Researcher: The target is a polyketide cyclase/dehydrase from Actinomycetes: MSPIPLETTINGPVDRVFDIVTQVRFWPQWHVLTRAVTGTIERPFLPGDEFTEFIRTAEGTLELAWKVVEHERPRRVTIQPIGRPGFISYTFEEVADGTLFRRVVDGGGQTASGTVTSDTESRSVANLKAFAEDILAREKKGATYP

The starting design is an antibody Fv: VH: QVQLQESGPGLVKPSETLSLTCTVSGFSINNYLNHWVRQAPGKGLEWLGVIINPDYSAYNTPFTSRLTISVDTSKNQFSLKLSSVTAADTAVYYCARHGVKAEHHWGQGTLVTVSS VL: EIVLTQSPDFQSVTPKEKVTITCRASQSLYMSLHWYQQKPDQSPKLLIKHASYLESGIPSRFSGSGSGTDFTLTINSLEAEDAATYYCQQGMMVEKTFGQGTKLEIK

In silico complex, binder last:
Amino acid sequence: MSPIPLETTINGPVDRVFDIVTQVRFWPQWHVLTRAVTGTIERPFLPGDEFTEFIRTAEGTLELAWKVVEHERPRRVTIQPIGRPGFISYTFEEVADGTLFRRVVDGGGQTASGTVTSDTESRSVANLKAFAEDILAREKKGATYP
Amino acid sequence: QVQLQESGPGLVKPSETLSLTCTVSGFSINNYLNHWVRQAPGKGLEWLGVIINPDYSAYNTPFTSRLTISVDTSKNQFSLKLSSVTAADTAVYYCARHGVKAEHHWGQGTLVTVSS
Amino acid sequence: EIVLTQSPDFQSVTPKEKVTITCRASQSLYMSLHWYQQKPDQSPKLLIKHASYLESGIPSRFSGSGSGTDFTLTINSLEAEDAATYYCQQGMMVEKTFGQGTKLEIK
Repeated sequence: MSPIPLETTINGPVDRVFDIVTQVRFWPQWHVLTRAVTGTIERPFLPGDEFTEFIRTAEGTLELAWKVVEHERPRRVTIQPIGRPGFISYTFEEVADGTLFRRVVDGGGQTASGTVTSDTESRSVANLKAFAEDILAREKKGATYP
Repeated sequence: QVQLQESGPGLVKPSETLSLTCTVSGFSINNYLNHWVRQAPGKGLEWLGVIINPDYSAYNTPFTSRLTISVDTSKNQFSLKLSSVTAADTAVYYCARHGVKAEHHWGQGTLVTVSS
Repeated sequence: EIVLTQSPDFQSVTPKEKVTITCRASQSLYMSLHWYQQKPDQSPKLLIKHASYLESGIPSRFSGSGSGTDFTLTINSLEAEDAATYYCQQGMMVEKTFGQGTKLEIK
């Protein structure tokens, strides 16, 4: 797994972007490999929250349980797998054109057995940008995302 | 108290459809792993499948053509239908719920006998 | 499919003895291995989760160890009520598999 962070600029306020990214219920809609999620998924992360992510692989569906271990809204959040090594850190920085989002994965190759690649991660980050900007555009028009 | 209870016919004729319902009390089945597991007399545990929500289910490979698992969140129930049963499908059927923290809750089990 | 192989299949034991049951997985599970106890005519009861974490309410004579492909359930001082069948179960994949079971009987 690459140690280089994946990043993108999302056109939206930092606290709104944080809250979209940290609502796990949305992950199947933007993360390339995520099939389903369970647990505390219906609201933005709070410290100590736990959830499970189900990831498509060639051999079946991998069950990845996660715990929120660092939380500093709206700037950053870190999750760690339960029963496996590694972590994922998300950071959100206010910039002129919105929010600079960064995603750093350590040990992710060990958690996803080679199915999670820099290509699938890059596509997921691109999907997240499009997904988040669509939600925010709909909110400005008074719509709520279902 | 958290409880799971299986219900349905205890006797099913060969070639017909076995139907069971698991009623959960004490917490919501929404966004949790809701499993069906069975155990033939004198044999080990056999996983049949799981449902999380209407959009996600997974089945043990030998059963993919005969098994349907469904959920009714308004009734806090999930169900199993196994078509084209034979005597080999005689077993105690358990519903089970697995949470994020490896919370494991099992029903008491219900014996289903497939016989003419 | 993840295959779990338990050893032994059956063991006749004397109270107060230390009992060891092993589970070997066909691929690495990291720590995602659970142990269940099942008494006759009862549903399975979780003993150990994530290889080594004792479930609330389970006596401390039960312990679990191991990671990767090799896991062990230990009963340090067997009680008569521990006569049961024991199963390991992998928690890594949604498609669950169980070991074949280890039946313990009291001499």

How does it sit on the target?

Modeller: Every structure and outcome here comes from computation, with no binding measurement behind it. H: and L: mark the binder's heavy and light chains, each numbered sequentially, and target residues have no prefix.

The light chain's third loop lies along a target strand, with backbone hydrogen bonds from L:Val94 to Thr61 and L:Met92 to Glu63, and a salt bridge from L:Lys96 to Glu63. L:Val94, H:Leu33 and H:Ile52 gather around Phe54. On the flanks, H:Asn31 meets Gly39, while the first light loop covers Gly83 to Pro85.

Researcher: Judge the variant with H:tyrosine 56 to phenylalanine and L:valine 94 to leucine: does predicted binding drop?

Modeller: No, it climbs, and this becomes the parent sequence. H:Phe56, in the second heavy loop, stays against Arg35 and Ala36 but gives up tyrosine's hydrogen bond to Thr61. L:Leu94 keeps valine's contacts with Phe54 and Thr61, and L:Met93 now reaches Thr61 too. Leucine may fill the space beside Phe54 better, though neither swap can be credited alone.

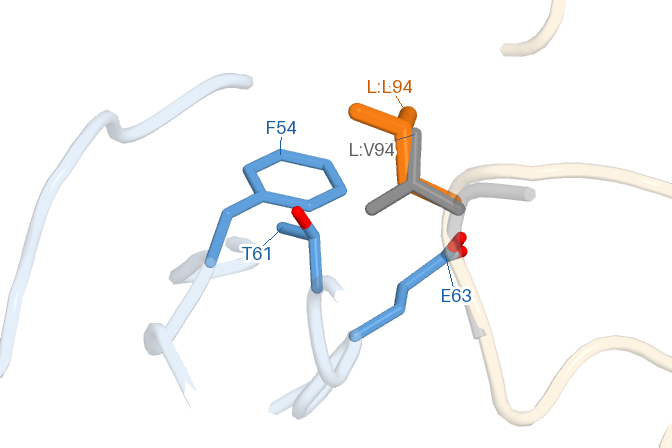
L:valine 94 to leucine, with the old side chain gray, the new one orange, and target Phe54, Thr61 and Glu63 blue. Dashes in these pictures mark polar contacts in a single prediction; only those that persist from model to model count as bonds in the text.

Researcher: If we swap H:asparagine 31 to phenylalanine and H:tyrosine 32 to arginine, does the binder hold on any differently?

Modeller: Not really; the prediction is much as before, so the parent sequence stays. In the first heavy loop, H:Phe31 retains the Gly39 backbone bond and Ile41 contact, and adds Glu42. H:Arg32 loses tyrosine's hydrogen bond to Gly39 and only grazes that stretch. A gain and a loss may cancel.

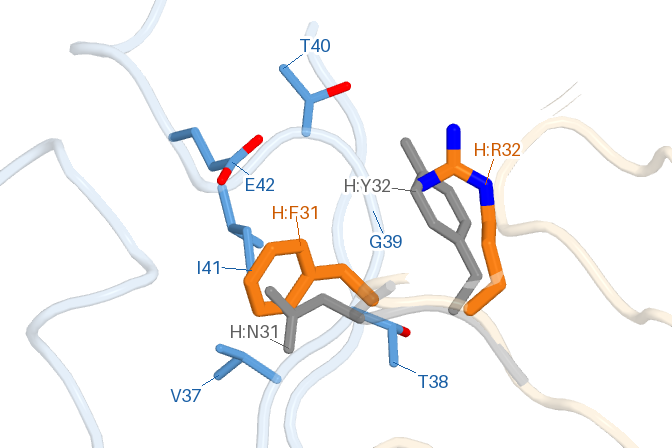
H:asparagine 31 to phenylalanine and H:tyrosine 32 to arginine, beside target Val37 through Glu42.

Researcher: Should H:lysine 101 to serine with L:histidine 50 to isoleucine be considered a downgrade?

Modeller: No, a predicted upgrade, and both swaps join the parent sequence. H:Lys101, in the third heavy loop, only brushes Glu50, and serine has no lasting contact. In the second light loop, L:Ile50 rests on Ile82 as histidine does. A nonpolar partner plausibly suits Ile82 better, but the contacts do not reveal which swap matters.

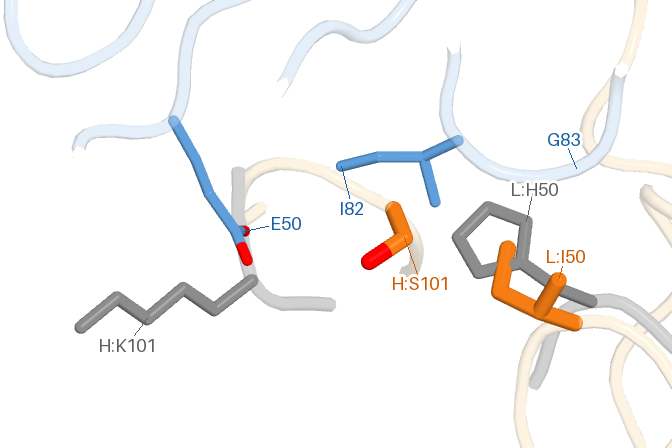
L:histidine 50 to isoleucine and H:lysine 101 to serine, with target Glu50, Ile82 and Gly83.

Researcher: Can you tell me whether L:methionine 31 to glutamate with L:glutamate 95 to glutamine improves or worsens binding?

Modeller: Neither; it is predicted to be neutral and is not kept. L:Glu31 holds Gly83 as methionine does, with a backbone bond that needs no particular side chain. L:Gln95 lets go of Thr61, suggesting that glutamate's hydrogen bonds there are dispensable.

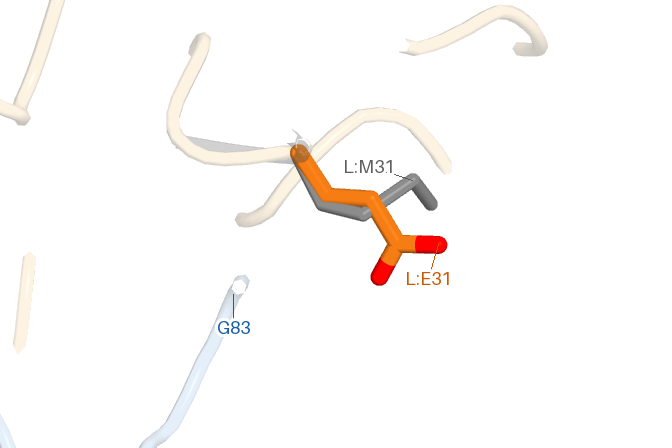
L:methionine 31 to glutamate, beside target Gly83.

Researcher: Judge L:methionine 31 to glutamate with L:leucine 94 to histidine: does binding drop?

Modeller: Yes, predicted binding drops sharply, and the parent sequence stands. L:Glu31 again holds Gly83. L:His94 keeps leucine's contacts and adds a hydrogen bond to Thr61, while L:Glu95 loses its grip on that residue. The previous variant tolerates both L:Glu31 and a similar loss, so suspicion falls on histidine, whose polar ring may sit poorly against Phe54.

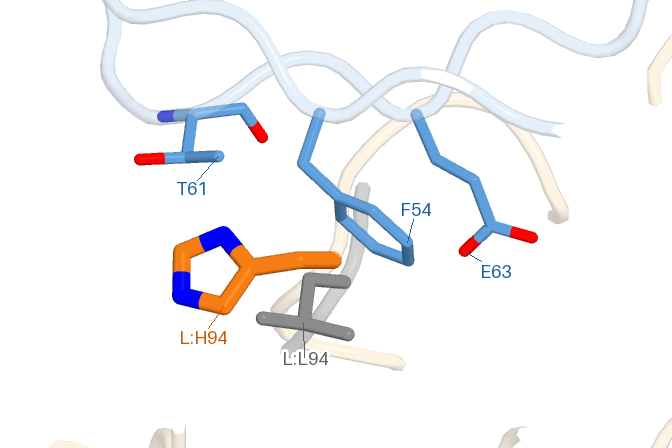
L:leucine 94 to histidine, with target Phe54, Thr61 and Glu63.

Researcher: With H:leucine 33 to isoleucine and L:tyrosine 30 to asparagine, is the hold any different?

Modeller: Not really; the computed hold is similar, and neither swap is adopted. H:Ile33 leaves Thr38 but remains on Phe54. The smaller L:Asn30 keeps Arg84 while losing Pro85 and the hydrogen bond to Gln110, so that flank seems forgiving.

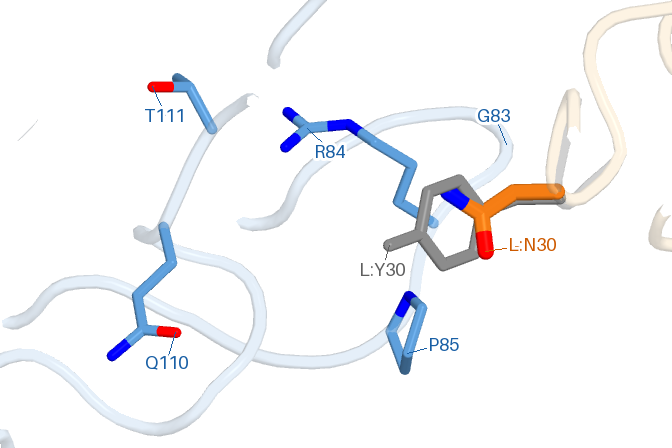
L:tyrosine 30 to asparagine, near target Arg84, Pro85 and Gln110.

Researcher: We would like to know whether H:valine 100 to methionine with L:tyrosine 30 to tryptophan is a downgrade.

Modeller: No, essentially a lateral move in the prediction, so it is set aside. H:Met100 stays on Glu50 and trades a backbone bond to Thr52 for contact with Phe51. L:Trp30 covers Arg84, Pro85 and Gln110 without tyrosine's hydrogen bond. Extra bulk brings no evident benefit.

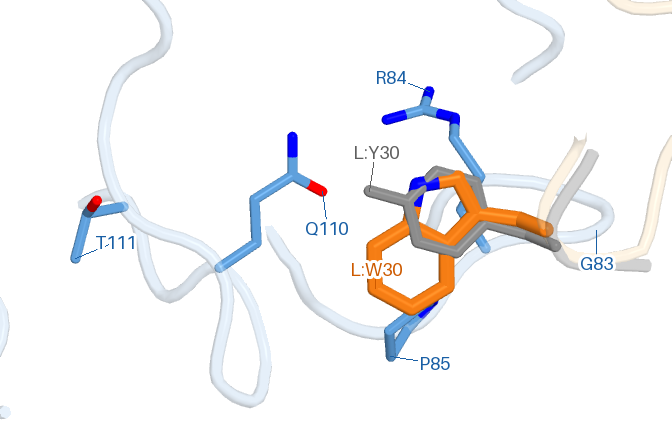
L:tyrosine 30 to tryptophan, near target Arg84, Pro85 and Gln110.

Researcher: Does L:methionine 31 to leucine with L:methionine 93 to asparagine improve or worsen binding?

Modeller: Neither; modelled binding looks unchanged, and the parent sequence stays. L:Leu31 preserves the Gly83 contacts. L:Met93 lies across Gly60, Thr61 and Leu62, whereas asparagine merely skims the strand, so that packing appears to contribute little.

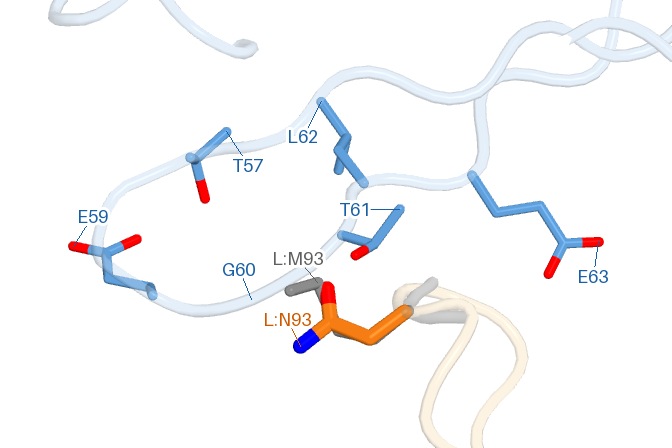
L:methionine 93 to asparagine, along target Glu59 through Glu63.

Researcher: Judge L:methionine 31 to lysine with L:methionine 92 to leucine: does binding fall?

Modeller: No, it is predicted to hold steady, and neither is retained. L:Lys31 still touches Gly83 but loses the backbone bond. L:Leu92 reproduces methionine's contact with Leu62 and backbone bond to Glu63, as befits a conservative swap.

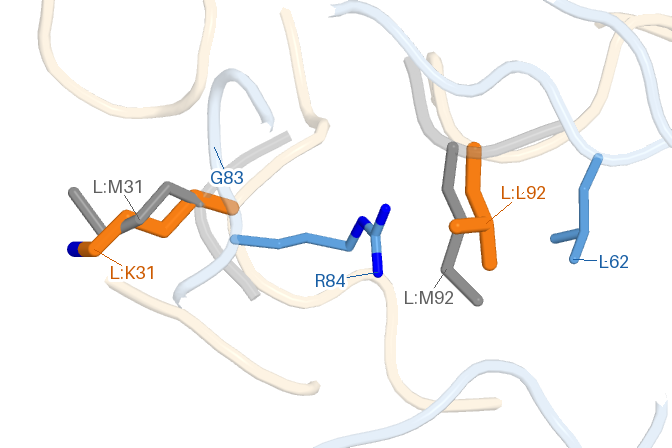
L:methionine 92 to leucine and L:methionine 31 to lysine, with target Leu62, Gly83 and Arg84.

Researcher: If we swap L:leucine 29 to threonine, does the binder hold on differently?

Modeller: Not really; the expected hold is the same, so leucine stays. It sits in the first light loop, scarcely reaching Gly83, and threonine makes no persistent contact. There is probably little to lose here.

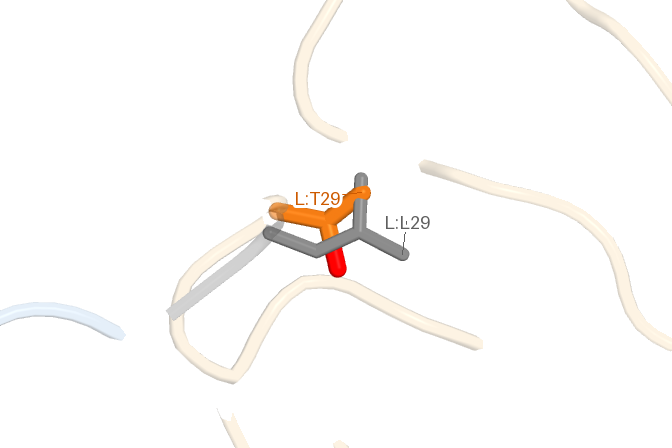
L:leucine 29 to threonine, with no target residue close enough to draw.

Researcher: Should H:isoleucine 52 to valine count as a downgrade from the parent sequence?

Modeller: No, a sideways move as modelled, and it is not adopted. Isoleucine leans on Thr38 and Phe54, while the shorter valine only brushes Val37 and Thr38. A new hydrogen bond from H:Ser101 to Glu50 might offset the lost packing.

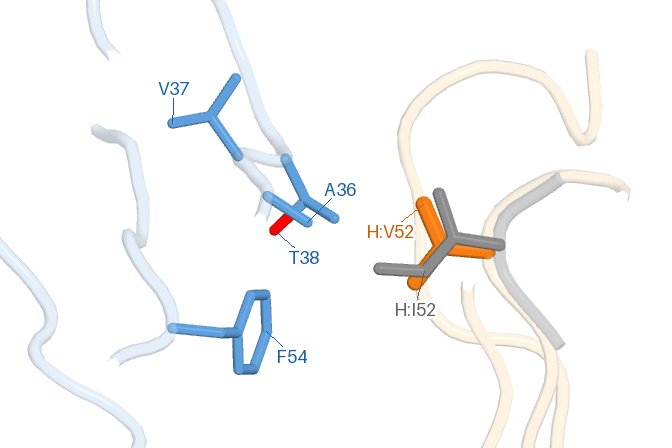
H:isoleucine 52 to valine, near target Val37, Thr38 and Phe54.

Researcher: Can you tell me whether H:asparagine 31 to isoleucine helps or hurts binding?

Modeller: Neither; the prediction is neutral, and asparagine remains. Isoleucine forfeits the Gly39 backbone bond, the Ile41 contact and a hydrogen bond to Glu42. The contacts do not explain why this costs so little.

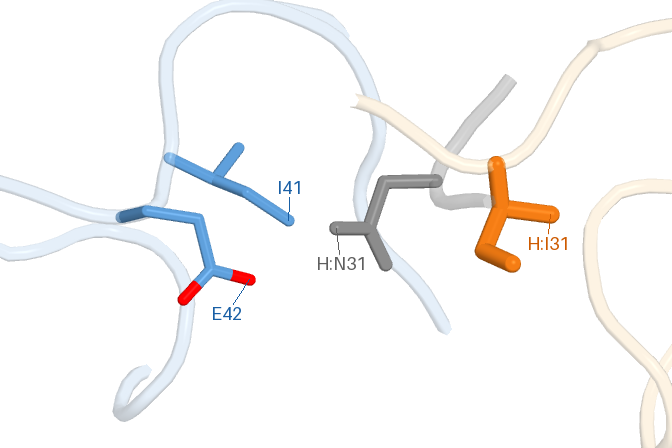
H:asparagine 31 to isoleucine, beside target Ile41 and Glu42.

Researcher: Judge H:phenylalanine 56 to histidine with L:leucine 94 to tryptophan: does binding drop?

Modeller: Yes, computed binding drops, and the variant is discarded. H:His56 keeps Arg35 and Ala36 but loses phenylalanine's contact with Phe54. L:Trp94 adds contact with Arg35 and a hydrogen bond to Thr61, while L:Glu95 loosens from Thr61. Tryptophan may be too bulky, or histidine may cover Phe54 less well; the two effects cannot be separated.

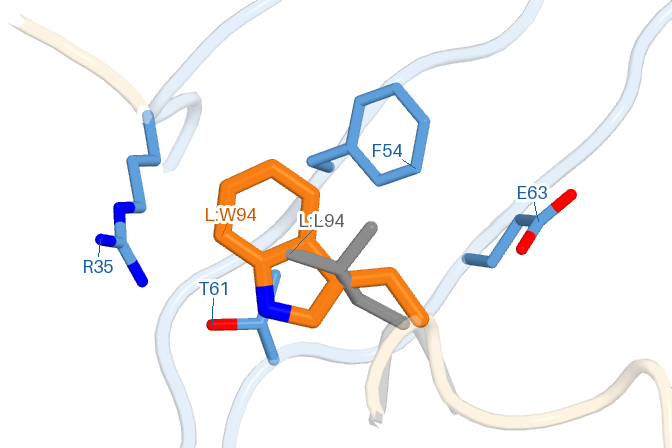
L:leucine 94 to tryptophan, with target Arg35, Phe54, Thr61 and Glu63.

Researcher: If we swap H:asparagine 31 to serine and L:leucine 94 to aspartate, does the hold change?

Modeller: Yes, the predicted hold weakens, so the parent sequence stands. H:Ser31 exchanges asparagine's contacts for a backbone bond to Thr38. L:Asp94 still meets Phe54 and Thr61, but L:Glu95 loses its hydrogen bonds. Since H:31 tolerates other swaps, the likelier cause is a charge placed against Phe54 and near the acidic Glu63.

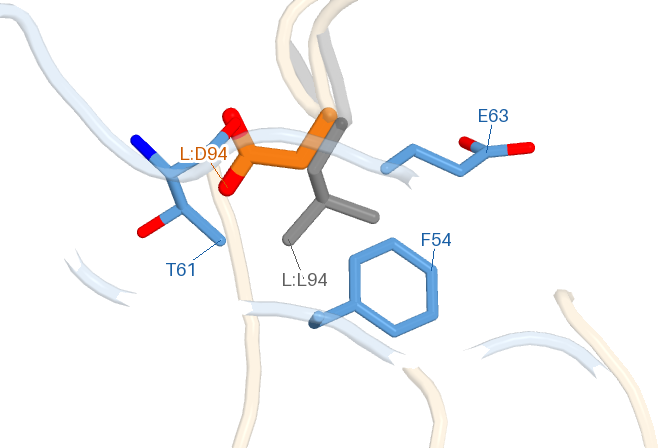
L:leucine 94 to aspartate, with target Phe54, Thr61 and Glu63.

Researcher: Would L:tyrosine 30 to histidine with L:glutamate 95 to glutamine be a downgrade?

Modeller: No, it is predicted to be about level and is not carried forward. L:His30 touches and hydrogen-bonds to Arg84, giving up Pro85 and Gln110. L:Gln95 again releases Thr61 with no apparent penalty.

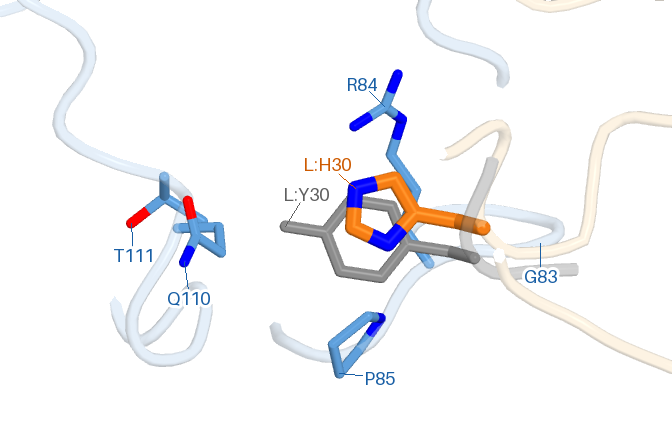
L:tyrosine 30 to histidine, near target Arg84, Pro85 and Gln110.

Researcher: Does H:valine 100 to lysine with L:methionine 92 to arginine improve or worsen binding?

Modeller: Neither; it looks neutral as computed, and the parent sequence is unchanged. H:Lys100 loses valine's contacts with Glu50 and Thr52, forming no stable salt bridge despite its charge. L:Arg92 preserves the Leu62 contact and Glu63 backbone bond, perhaps because its long stem stands in for methionine.

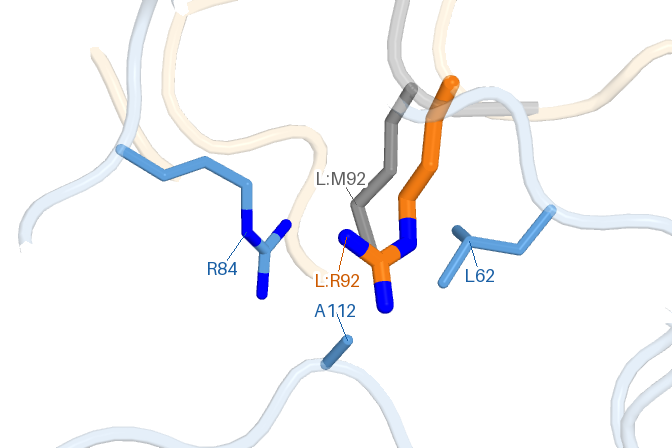
L:methionine 92 to arginine, with target Leu62, Arg84 and Ala112.

Researcher: Judge H:leucine 33 to glutamine: does binding drop?

Modeller: No, predicted binding climbs, and this becomes the parent sequence. Glutamine gives up Thr38, stays against Phe54 and gains a hydrogen bond to Glu63. This swap comes alone, so it earns the credit. Its methylene groups probably preserve the packing while its amide reaches the carboxylate, a bond neither leucine nor isoleucine can offer.

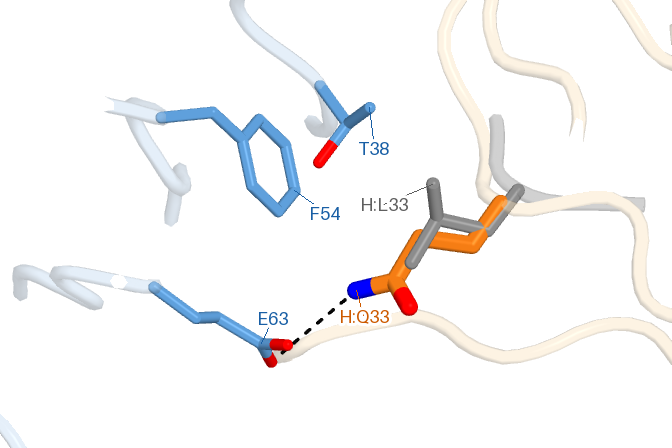
H:leucine 33 to glutamine, with target Thr38, Phe54 and Glu63.

Researcher: Which design is best overall?

Modeller: The one carrying H:Gln33, H:Phe56, H:Ser101, L:Ile50 and L:Leu94. It is predicted to bind far better than the start, with a confidently modelled interface.

Its sequence is: VH: QVQLQESGPGLVKPSETLSLTCTVSGFSINNYQNHWVRQAPGKGLEWLGVIINPDFSAYNTPFTSRLTISVDTSKNQFSLKLSSVTAADTAVYYCARHGVSAEHHWGQGTLVTVSS VL: EIVLTQSPDFQSVTPKEKVTITCRASQSLYMSLHWYQQKPDQSPKLLIKIASYLESGIPSRFSGSGSGTDFTLTINSLEAEDAATYYCQQGMMLEKTFGQGTKLEIK

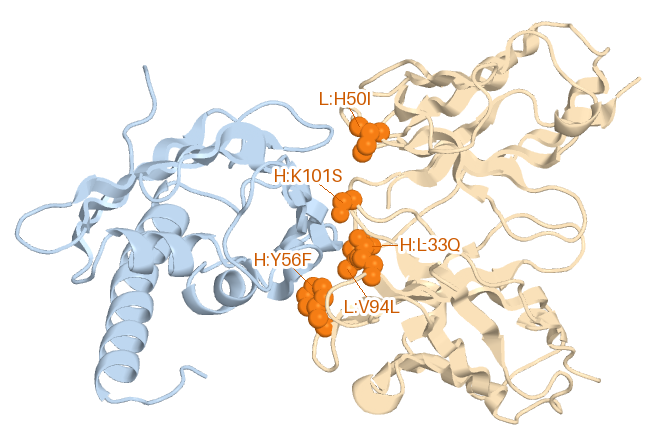
The whole final complex, with the target pale blue, the binder pale orange and the side chains that differ from the start as orange spheres.

Researcher: What does this target want from a binder?

Modeller: The predictions favor nonpolar cover over Phe54, together with backbone pairing from L:92 and L:94 to the strand running from Thr61 to Glu63. L:94 appears the most demanding position and suits a medium aliphatic side chain such as leucine, with H:Ile52 and H:Phe56 completing the cover. At H:33 they favor glutamine, which touches Phe54 while joining L:Lys96 in binding Glu63. Isoleucine at L:50, against Ile82, and serine at H:101 are favored as a pair.

The surrounding positions H:31, H:100, L:30 and L:31 accept varied side chains without a predicted gain. The swaps to avoid are histidine, tryptophan and aspartate at L:94: although each comes with a second swap, every variant placing a ring or a charge there is predicted to bind worse, even when it adds a hydrogen bond.